A binder for this site on an SH2 domain protein from Strongyloidea had to cover exposed hydrophobic side chains while accommodating the polar backbone of a strand and arginines on either flank. The starting design was a 68-residue minibinder of three helices. All structures and binding outcomes described here were computed from models of the complex, and none was measured.

Target sequence: MGRIVGTDGIFLIRPSASQVNKLVLSVLHGERVSHCLIGQTPQGWGFENGGVYFVTIGDFVRYYSHASLEEHNSEIKTVLALPALGC

Starting binder sequence: SFIEHYKLLFREAAKELSEKQLRNAFKGNQKFFKLLLKQRGFSPKEQKRFEKALEKLFEEVMKEKKSQ

Here is the predicted structure of the unmutated complex.
């Protein structure tokens, strides 16, 4: 409950408009939005040029809900966030 | 709020995606949030409240897109 404060880590995964068969992770951190390409390989789903792959996109989301996106981009200092439900 | 900032991300995506793509993306992201909410032990009542808020947000984004 208290782990989700502010707007850092709010995210959306959607298809890339410019690159066929790729997804885009849009994530809010600080006062900016970063867009990261997610590709699918025989080893699974992962960030472009990343070394970690996941069988499903759900596994990707689960992993980065606990591991900082700094692994991929040193400027993105957040995990994928859960919603604050009020209170 | 989370909902207002999440709506911003959907509005940005709506500028580039078709209505069909946007609807499919919404359904996929609902599944991601459902998985994360269960992982963190949110009650079914809390999950349903969040789901309803997302549906309202998505309907607002779709209404805006159809108007443009």
């Amino acid at each position: 409950m208290g782990r989700i404060v502010g707007t850092d880590g709010i995210f959306l995964i959607r298809p890339s408009a410019s690159q066929v068969n790729k997804l885009v992770l849009s994530v809010l951190h600080g006062e900016r939005v970063s867009h990261c390409l997610i590709g699918q390989t025989p080893q699974g789903w992962g960030f472009e040029n990343g070394g970690v792959y996941f069988v499903t996109i759900g596994d990707f989301v689960r992993y980065y809900s606990h591991a900082s996106l700094e692994e991929h981009n040193s400027e993105i200092k957040t995990v994928l966030a859960l919603p604050a439900l009020g209170c | 709020s989370f909902i207002e900032h999440y709506k911003l991300l959907f509005r940005e995506a709506a500028k580039e995606l078709s209505e069909k793509q946007l609807r499919n993306a919404f359904k996929g992201n609902q599944k991601f949030f459902k998985l994360l909410l269960k992982q963190r032990g949110f009650s079914p009542k809390e999950q349903k409240r969040f789901e309803k808020a997302l549906e309202k947000l998505f309907e607002e984004v779709m209404k805006e897109k159809k108007s443009q």

Binder helix 1 lay along the target strand running from I10 to P15. Helix 2 reached from that strand to the target helix bearing V61 and R62, and helix 3 met the target loop around P83 and L85. Each variant was built on and compared with the template, meaning the best design at that point.

## Variant 1

In A25->K/F33->V, both changes fell in helix 2, where A25 had touched target R14 and F33 had rested on target F11 and P83. Relative to the template, the pair made the predicted interaction much weaker. No reliable binding pose emerged. Lysine may have been repelled by R14, and valine may have been too short to span F11 and P83.

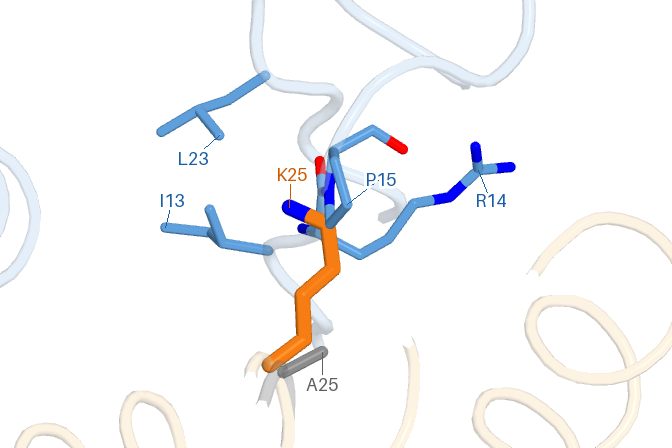
A25->K laid onto the earlier design's pose, with the old side chain gray, the new one orange, and target I13, R14, P15 and L23 blue. These views use one predicted model apiece and draw its polar contacts as dashes; the text follows the consensus of the predictions, so the two can differ.

## Variant 2

E16->A/L17->R/L36->V altered a salt bridge from E16 to target R14, the packing of L17 on target R14 and P15, and that of L36 on target F11, V61 and L82. This variant was flagged as probably binding far more loosely than the template. It could not be placed with confidence. Removing an acid and adding a base beside R14 plausibly turned attraction into repulsion, while valine offered less hydrophobic reach.

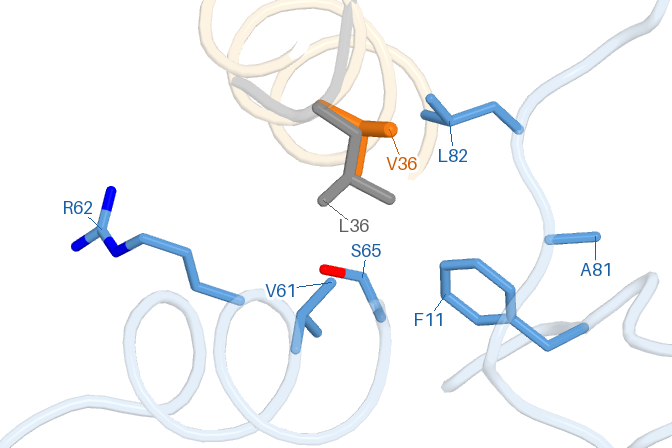
L36->V laid onto the earlier design's pose, near target F11, V61 and L82.

## Variant 3

L35->M/R40->N changed helix 2, where L35 had leaned on target R62, and R40 had hydrogen-bonded to target H66 and the S65 backbone while touching L82. All told, the variant was predicted to bind more strongly, and it became the template. M35 spread across target G58, V61 and R62, whereas N40 only grazed L82. Flexible methionine may have fitted the target helix well enough to outweigh the lost hydrogen bonds, although neither change was tested alone.

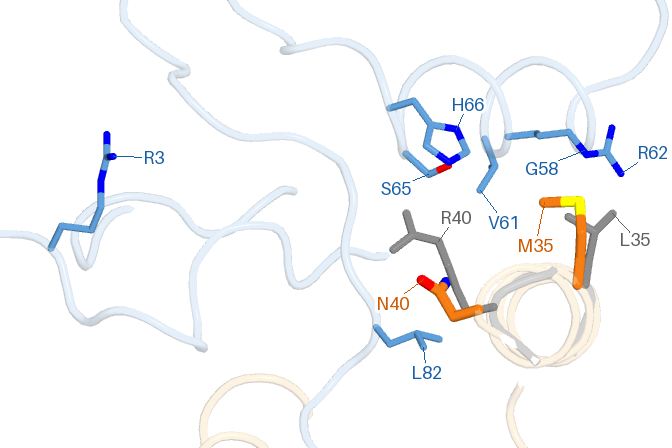
L35->M/R40->N with target G58, V61, R62, S65, H66 and L82.

## Variant 4

Before G28->L/F33->M/F42->Y, G28 had no stable partner, F33 lay on target F11 and P83, and loop residue F42 met target L82 and L85. With these changes on the binder, predicted binding went up, and all three were carried forward. L28 brushed target I13 and I57, M33 kept both partners, and Y42 hydrogen-bonded to the target P83 backbone while retaining L85. The tyrosine hydroxyl offered a plausible explanation, since it could satisfy an exposed carbonyl without giving up the ring.

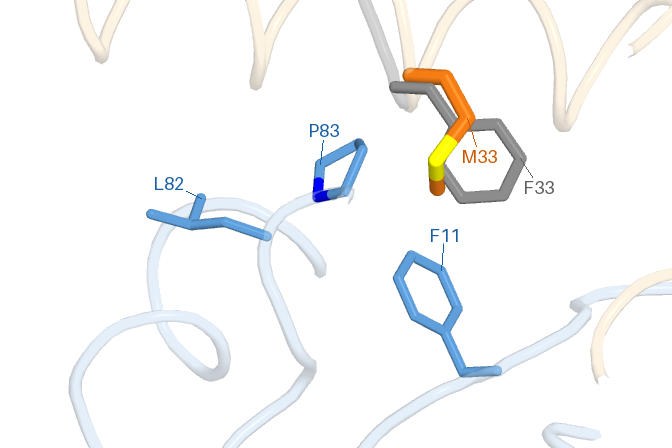
F33->M with target F11, L82 and P83.

## Variant 5

N29->L/M35->H replaced two helix 2 residues. N29 had touched target L12 and I13 and hydrogen-bonded to the I13 backbone, and M35 had covered target V61 and R62. In terms of predicted binding, the result was far inferior to the template. L29 retained only L12, and H35 made no lasting contact. Leucine's side chain cannot form hydrogen bonds, so the helix probably lost a polar anchor and a hydrophobic one together.

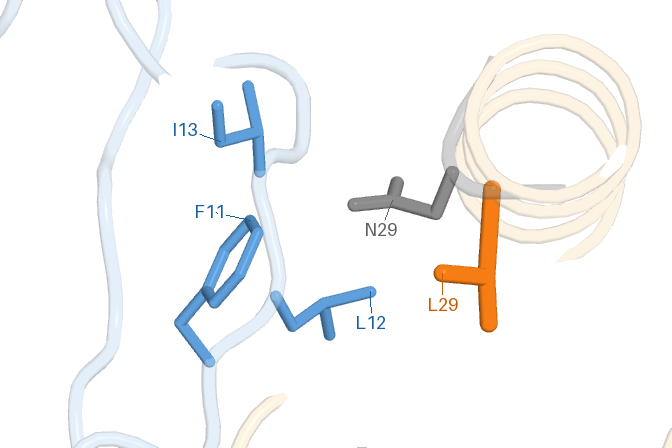
N29->L with target F11, L12 and I13.

## Variant 6

L9->F/N29->L/F50->H involved all three helices. L9 had contacted target I10, F11, L12 and V33, N29 the target I13 backbone, and F50 target P83 and L85. Relative to the template, the modelled interaction was weaker. F9 added target S26, but L29 lost the hydrogen bond and H50 left P83, as did binder L37 and the hydrogen bond from Y42. These losses presumably outweighed the added packing.

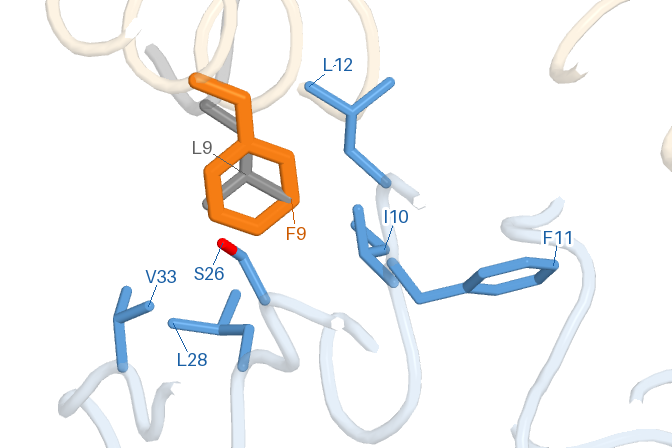
L9->F with target I10, F11, L12, S26 and V33.

## Variant 7

E16->K/M33->L/L36->V reversed the charge paired with target R14 and changed two helix 2 residues that shared target F11. The combination was flagged as probably binding much more loosely than the template. K16 scarcely reached R14, L33 kept only target P83, and V36 kept only target L82. Binder F32 also left F11, suggesting that poor coverage of this ring compounded the broken salt bridge.

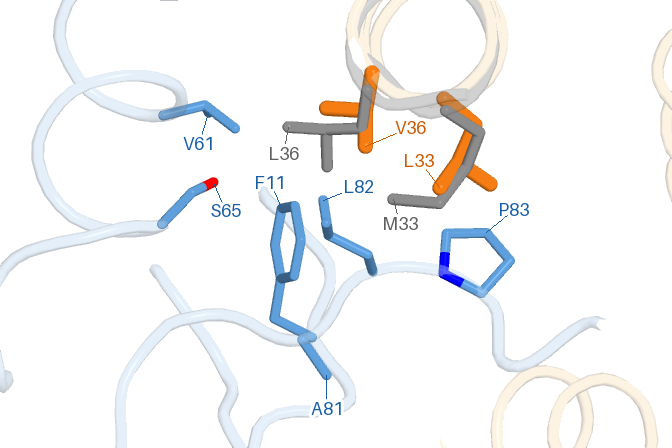
M33->L/L36->V with target F11, V61, L82 and P83.

## Variant 8

In Y6->F/A25->V/F50->V, the original residues had touched target I10 (Y6), R14 (A25), and P83 and L85 (F50). Overall, the variant was predicted to bind about as well as the template, which was retained. F6 shifted to target F11 and L12, V25 added L12, and V50 kept both partners. Losses elsewhere, including binder M33 on target F11, may have cancelled the gains.

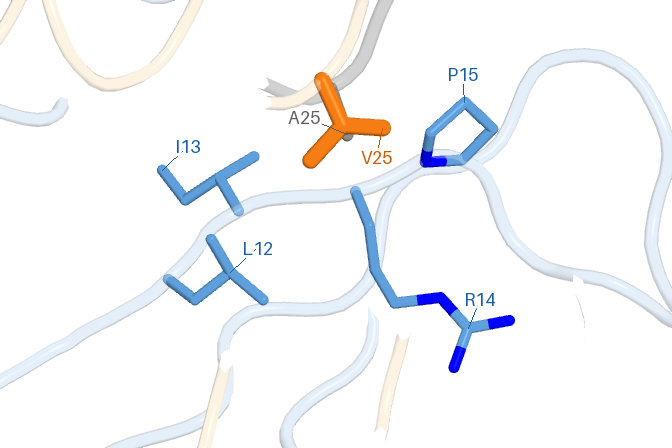
A25->V with target L12, I13, R14 and P15.

## Variant 9

N29->F/E46->F replaced the asparagine bonded to the target I13 backbone and a helix 3 glutamate lying against target L85. With both phenylalanines on the binder, computed binding stayed roughly flat, and neither was kept. F29 covered target F11, L12 and I13, while F46 moved to target P83. Added hydrophobic packing may have compensated for the missing hydrogen bond.

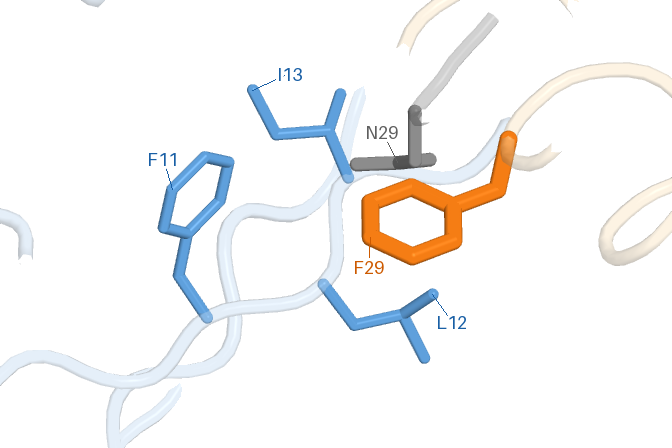
N29->F beside target F11, L12 and I13.

## Variant 10

Y6->M/L17->F changed a helix 1 contact with target I10 and a loop contact with target R14 and P15. For binding, the pair presumably made the design inferior to the template. M6 only skimmed target I10 and F11, and F17 kept R14 but exchanged P15 for target A17. Methionine may have covered the strand less well than a ring, or phenylalanine may have fitted poorly beside P15.

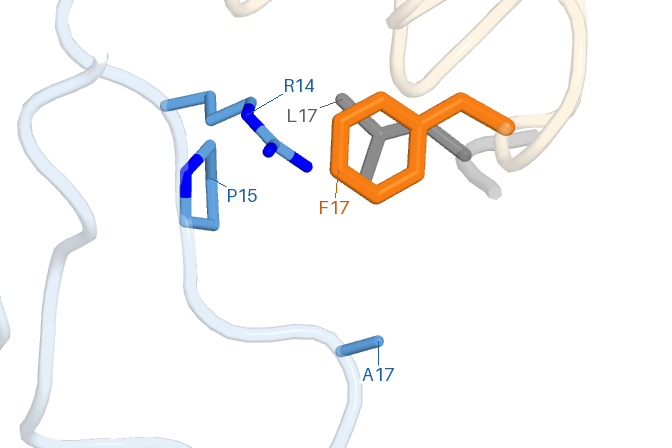
L17->F with target R14, P15 and A17.

## Variant 11

Before F2->L/N29->M/F50->W, F2 bridged target I10 and P83, N29 held target L12 and I13, and F50 lay on target P83 and L85. Compared with the template, the predicted interaction was far weaker. L2 traded P83 for target A84, M29 traded I13 and its hydrogen bond for target F11, and W50 found no new partner. Loosening at both loop and strand was a possible cause.

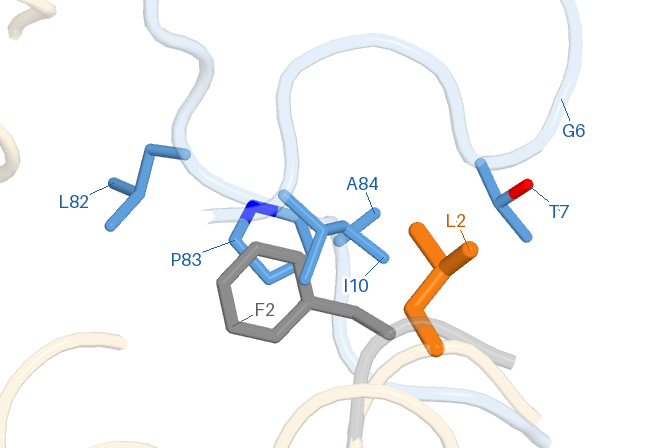
F2->L with target I10, L82, P83 and A84.

## Variant 12

E16->Y/M33->F/M35->N replaced the acid paired with target R14 and the methionines on target F11 and P83 (M33) and V61 and R62 (M35). The models flagged it as probably looser than the template. The restored F33 kept the same partners, but Y16 merely brushed target A17 and N35 had no persistent contact. The lost salt bridge and the short polar residue at position 35 were the likeliest costs.

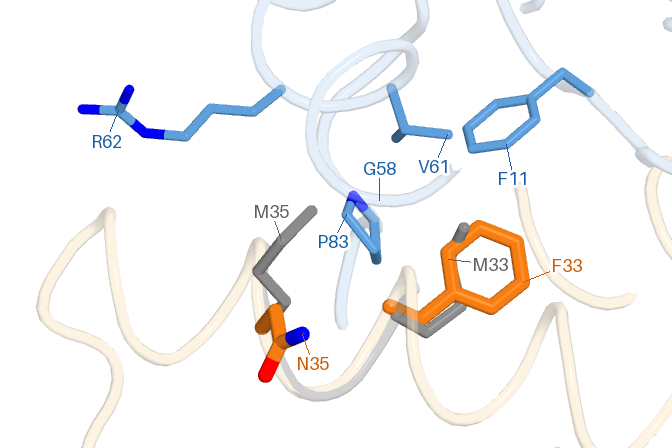
M33->F/M35->N with target F11, V61, R62 and P83.

## Variant 13

A13->I/L17->P/Q21->S clustered around the loop joining helices 1 and 2. L17 had packed against target R14 and P15, with marginal contacts from A13 to target L12 and R14 and from Q21 to P15. All told, the variant was predicted to bind much more weakly. Binder I13 settled on L12 and R14, but P17 and S21 disengaged. Proline probably removed useful packing and may have distorted the loop.

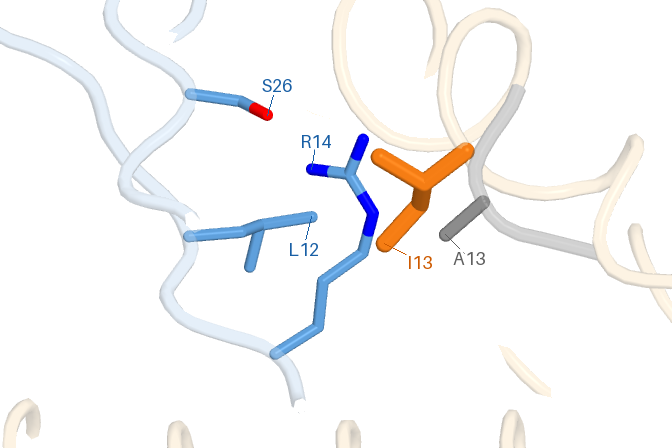
A13->I with target L12, R14 and S26.

## Variant 14

F2->L/L9->F/N29->W altered three residues facing the target strand, where F2 had touched I10, L9 had covered I10 to L12, and N29 had bonded to I13. With these changes on the binder, predicted binding fell sharply. L2 kept its partners, F9 added target S26, and W29 covered target F11 to I13 without the hydrogen bond. Binder L17 and A25 lost target R14, hinting that two bulkier side chains had displaced the binder.

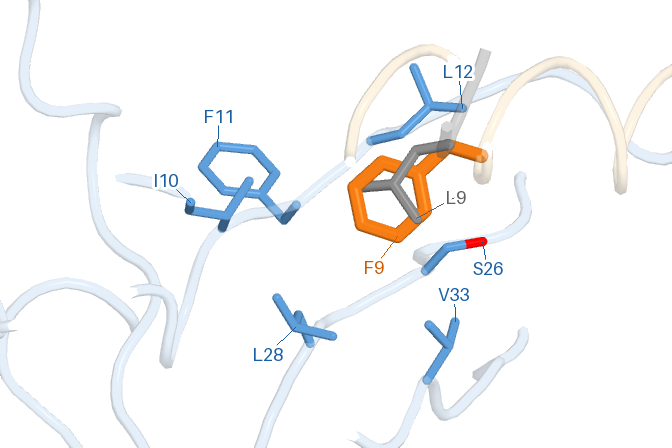
L9->F among target I10, F11, L12, S26, L28 and V33.

## Variant 15

Y6->H/L9->M lay within helix 1, where Y6 had touched target I10 and L9 had contacted target I10, F11, L12 and V33. In terms of expected binding, the variant was on par with the template and was not adopted. H6 hydrogen-bonded to the F11 backbone and met L12, while M9 extended to target S26, V27 and L28. These broader contacts did not explain the unchanged result.

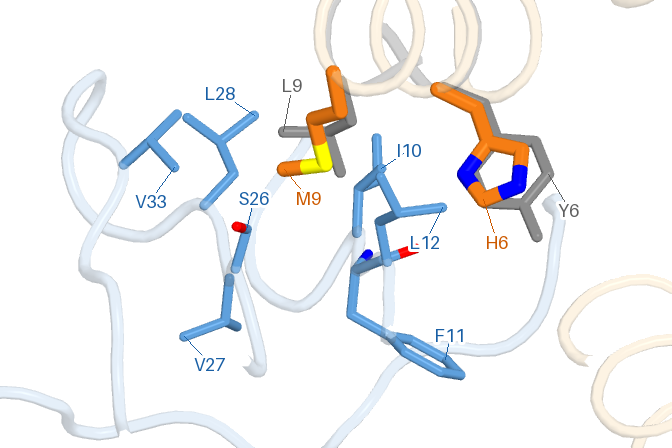
Y6->H/L9->M with target I10, F11, L12, S26, V27, L28 and V33.

## Variant 16

F32->L/L37->M/Q39->E changed helix 2. F32 had contacted target F11, I13, I57, G58 and V61, L37 target P83 and L85, and Q39 target R62. Relative to the template, the predicted interaction was stronger, and the changes were carried forward. E39 formed a salt bridge with R62, L32 retained I13, I57 and V61, and M37 retained P83. Charge pairing was a likely contributor, though the smaller L32 may also have let binder L28 and M35 settle closer.

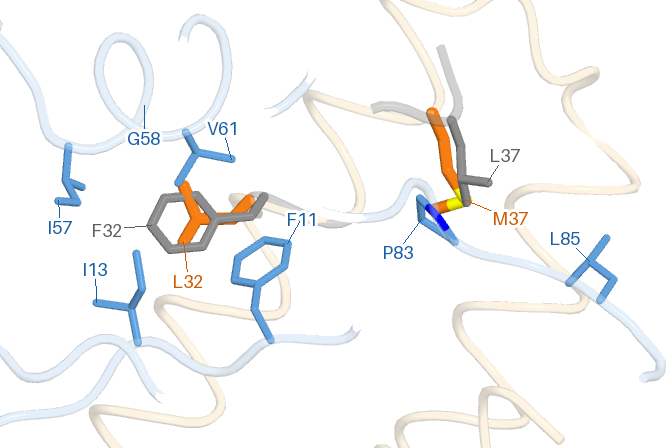
F32->L/L37->M with target F11, I13, I57, V61, P83 and L85.

## Variant 17

Before E12->K/L17->F/L32->E, E12 grazed target V33 and H35, L17 lay on target R14, P15 and A17, and L32 sat among target I13, I57 and V61. The variant was flagged as probably binding far more loosely than the template. K12 remained peripheral, F17 lost A17, and E32 kept only V61. Placing a carboxylate in a hydrophobic patch probably carried a large desolvation cost, although the other changes could have contributed.

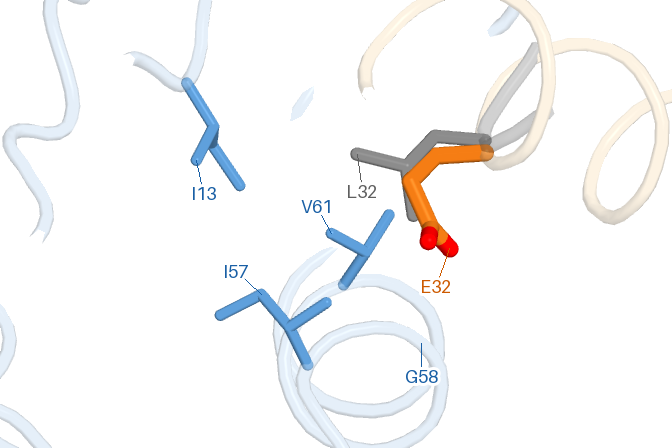
L32->E with target I13, I57, G58 and V61.

## Final design and site preferences

Variant 16 was the best design overall, with a confidently modelled interface and far better predicted binding than the start. It carried G28->L/F32->L/F33->M/L35->M/L37->M/Q39->E/R40->N/F42->Y.

Final binder sequence: SFIEHYKLLFREAAKELSEKQLRNAFKLNQKLMKMLMKENGYSPKEQKRFEKALEKLFEEVMKEKKSQ

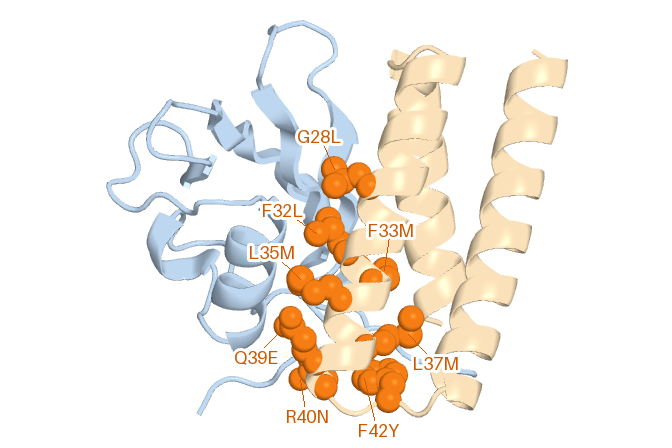
The final complex, with the target pale blue, the binder pale orange, and side chains that differ from the start as orange spheres.

The predictions favored a hydrophobic center flanked by acids, with binder E16 and E39 paired to target R14 and R62. Between them, binder F2 and L9 covered the target strand, and L17 shielded R14 and P15. Leucine or methionine at binder positions 32, 33, 35, 36 and 37 suited the surface formed by target F11, I13, V61 and P83. Binder N29 and Y42 supplied hydrogen bonds to the target backbone, although phenylalanine was tolerated at position 29 in one combination. Position 6 accepted several aromatic rings.

Because changes always came in groups, individual preferences remained inferences. The predictions disfavored variants that placed positive charge near target R14 or replaced binder F2, E16 or L17. They likewise disfavored those that shortened binder L36 to valine, made position 35 polar, or put a charge at position 32.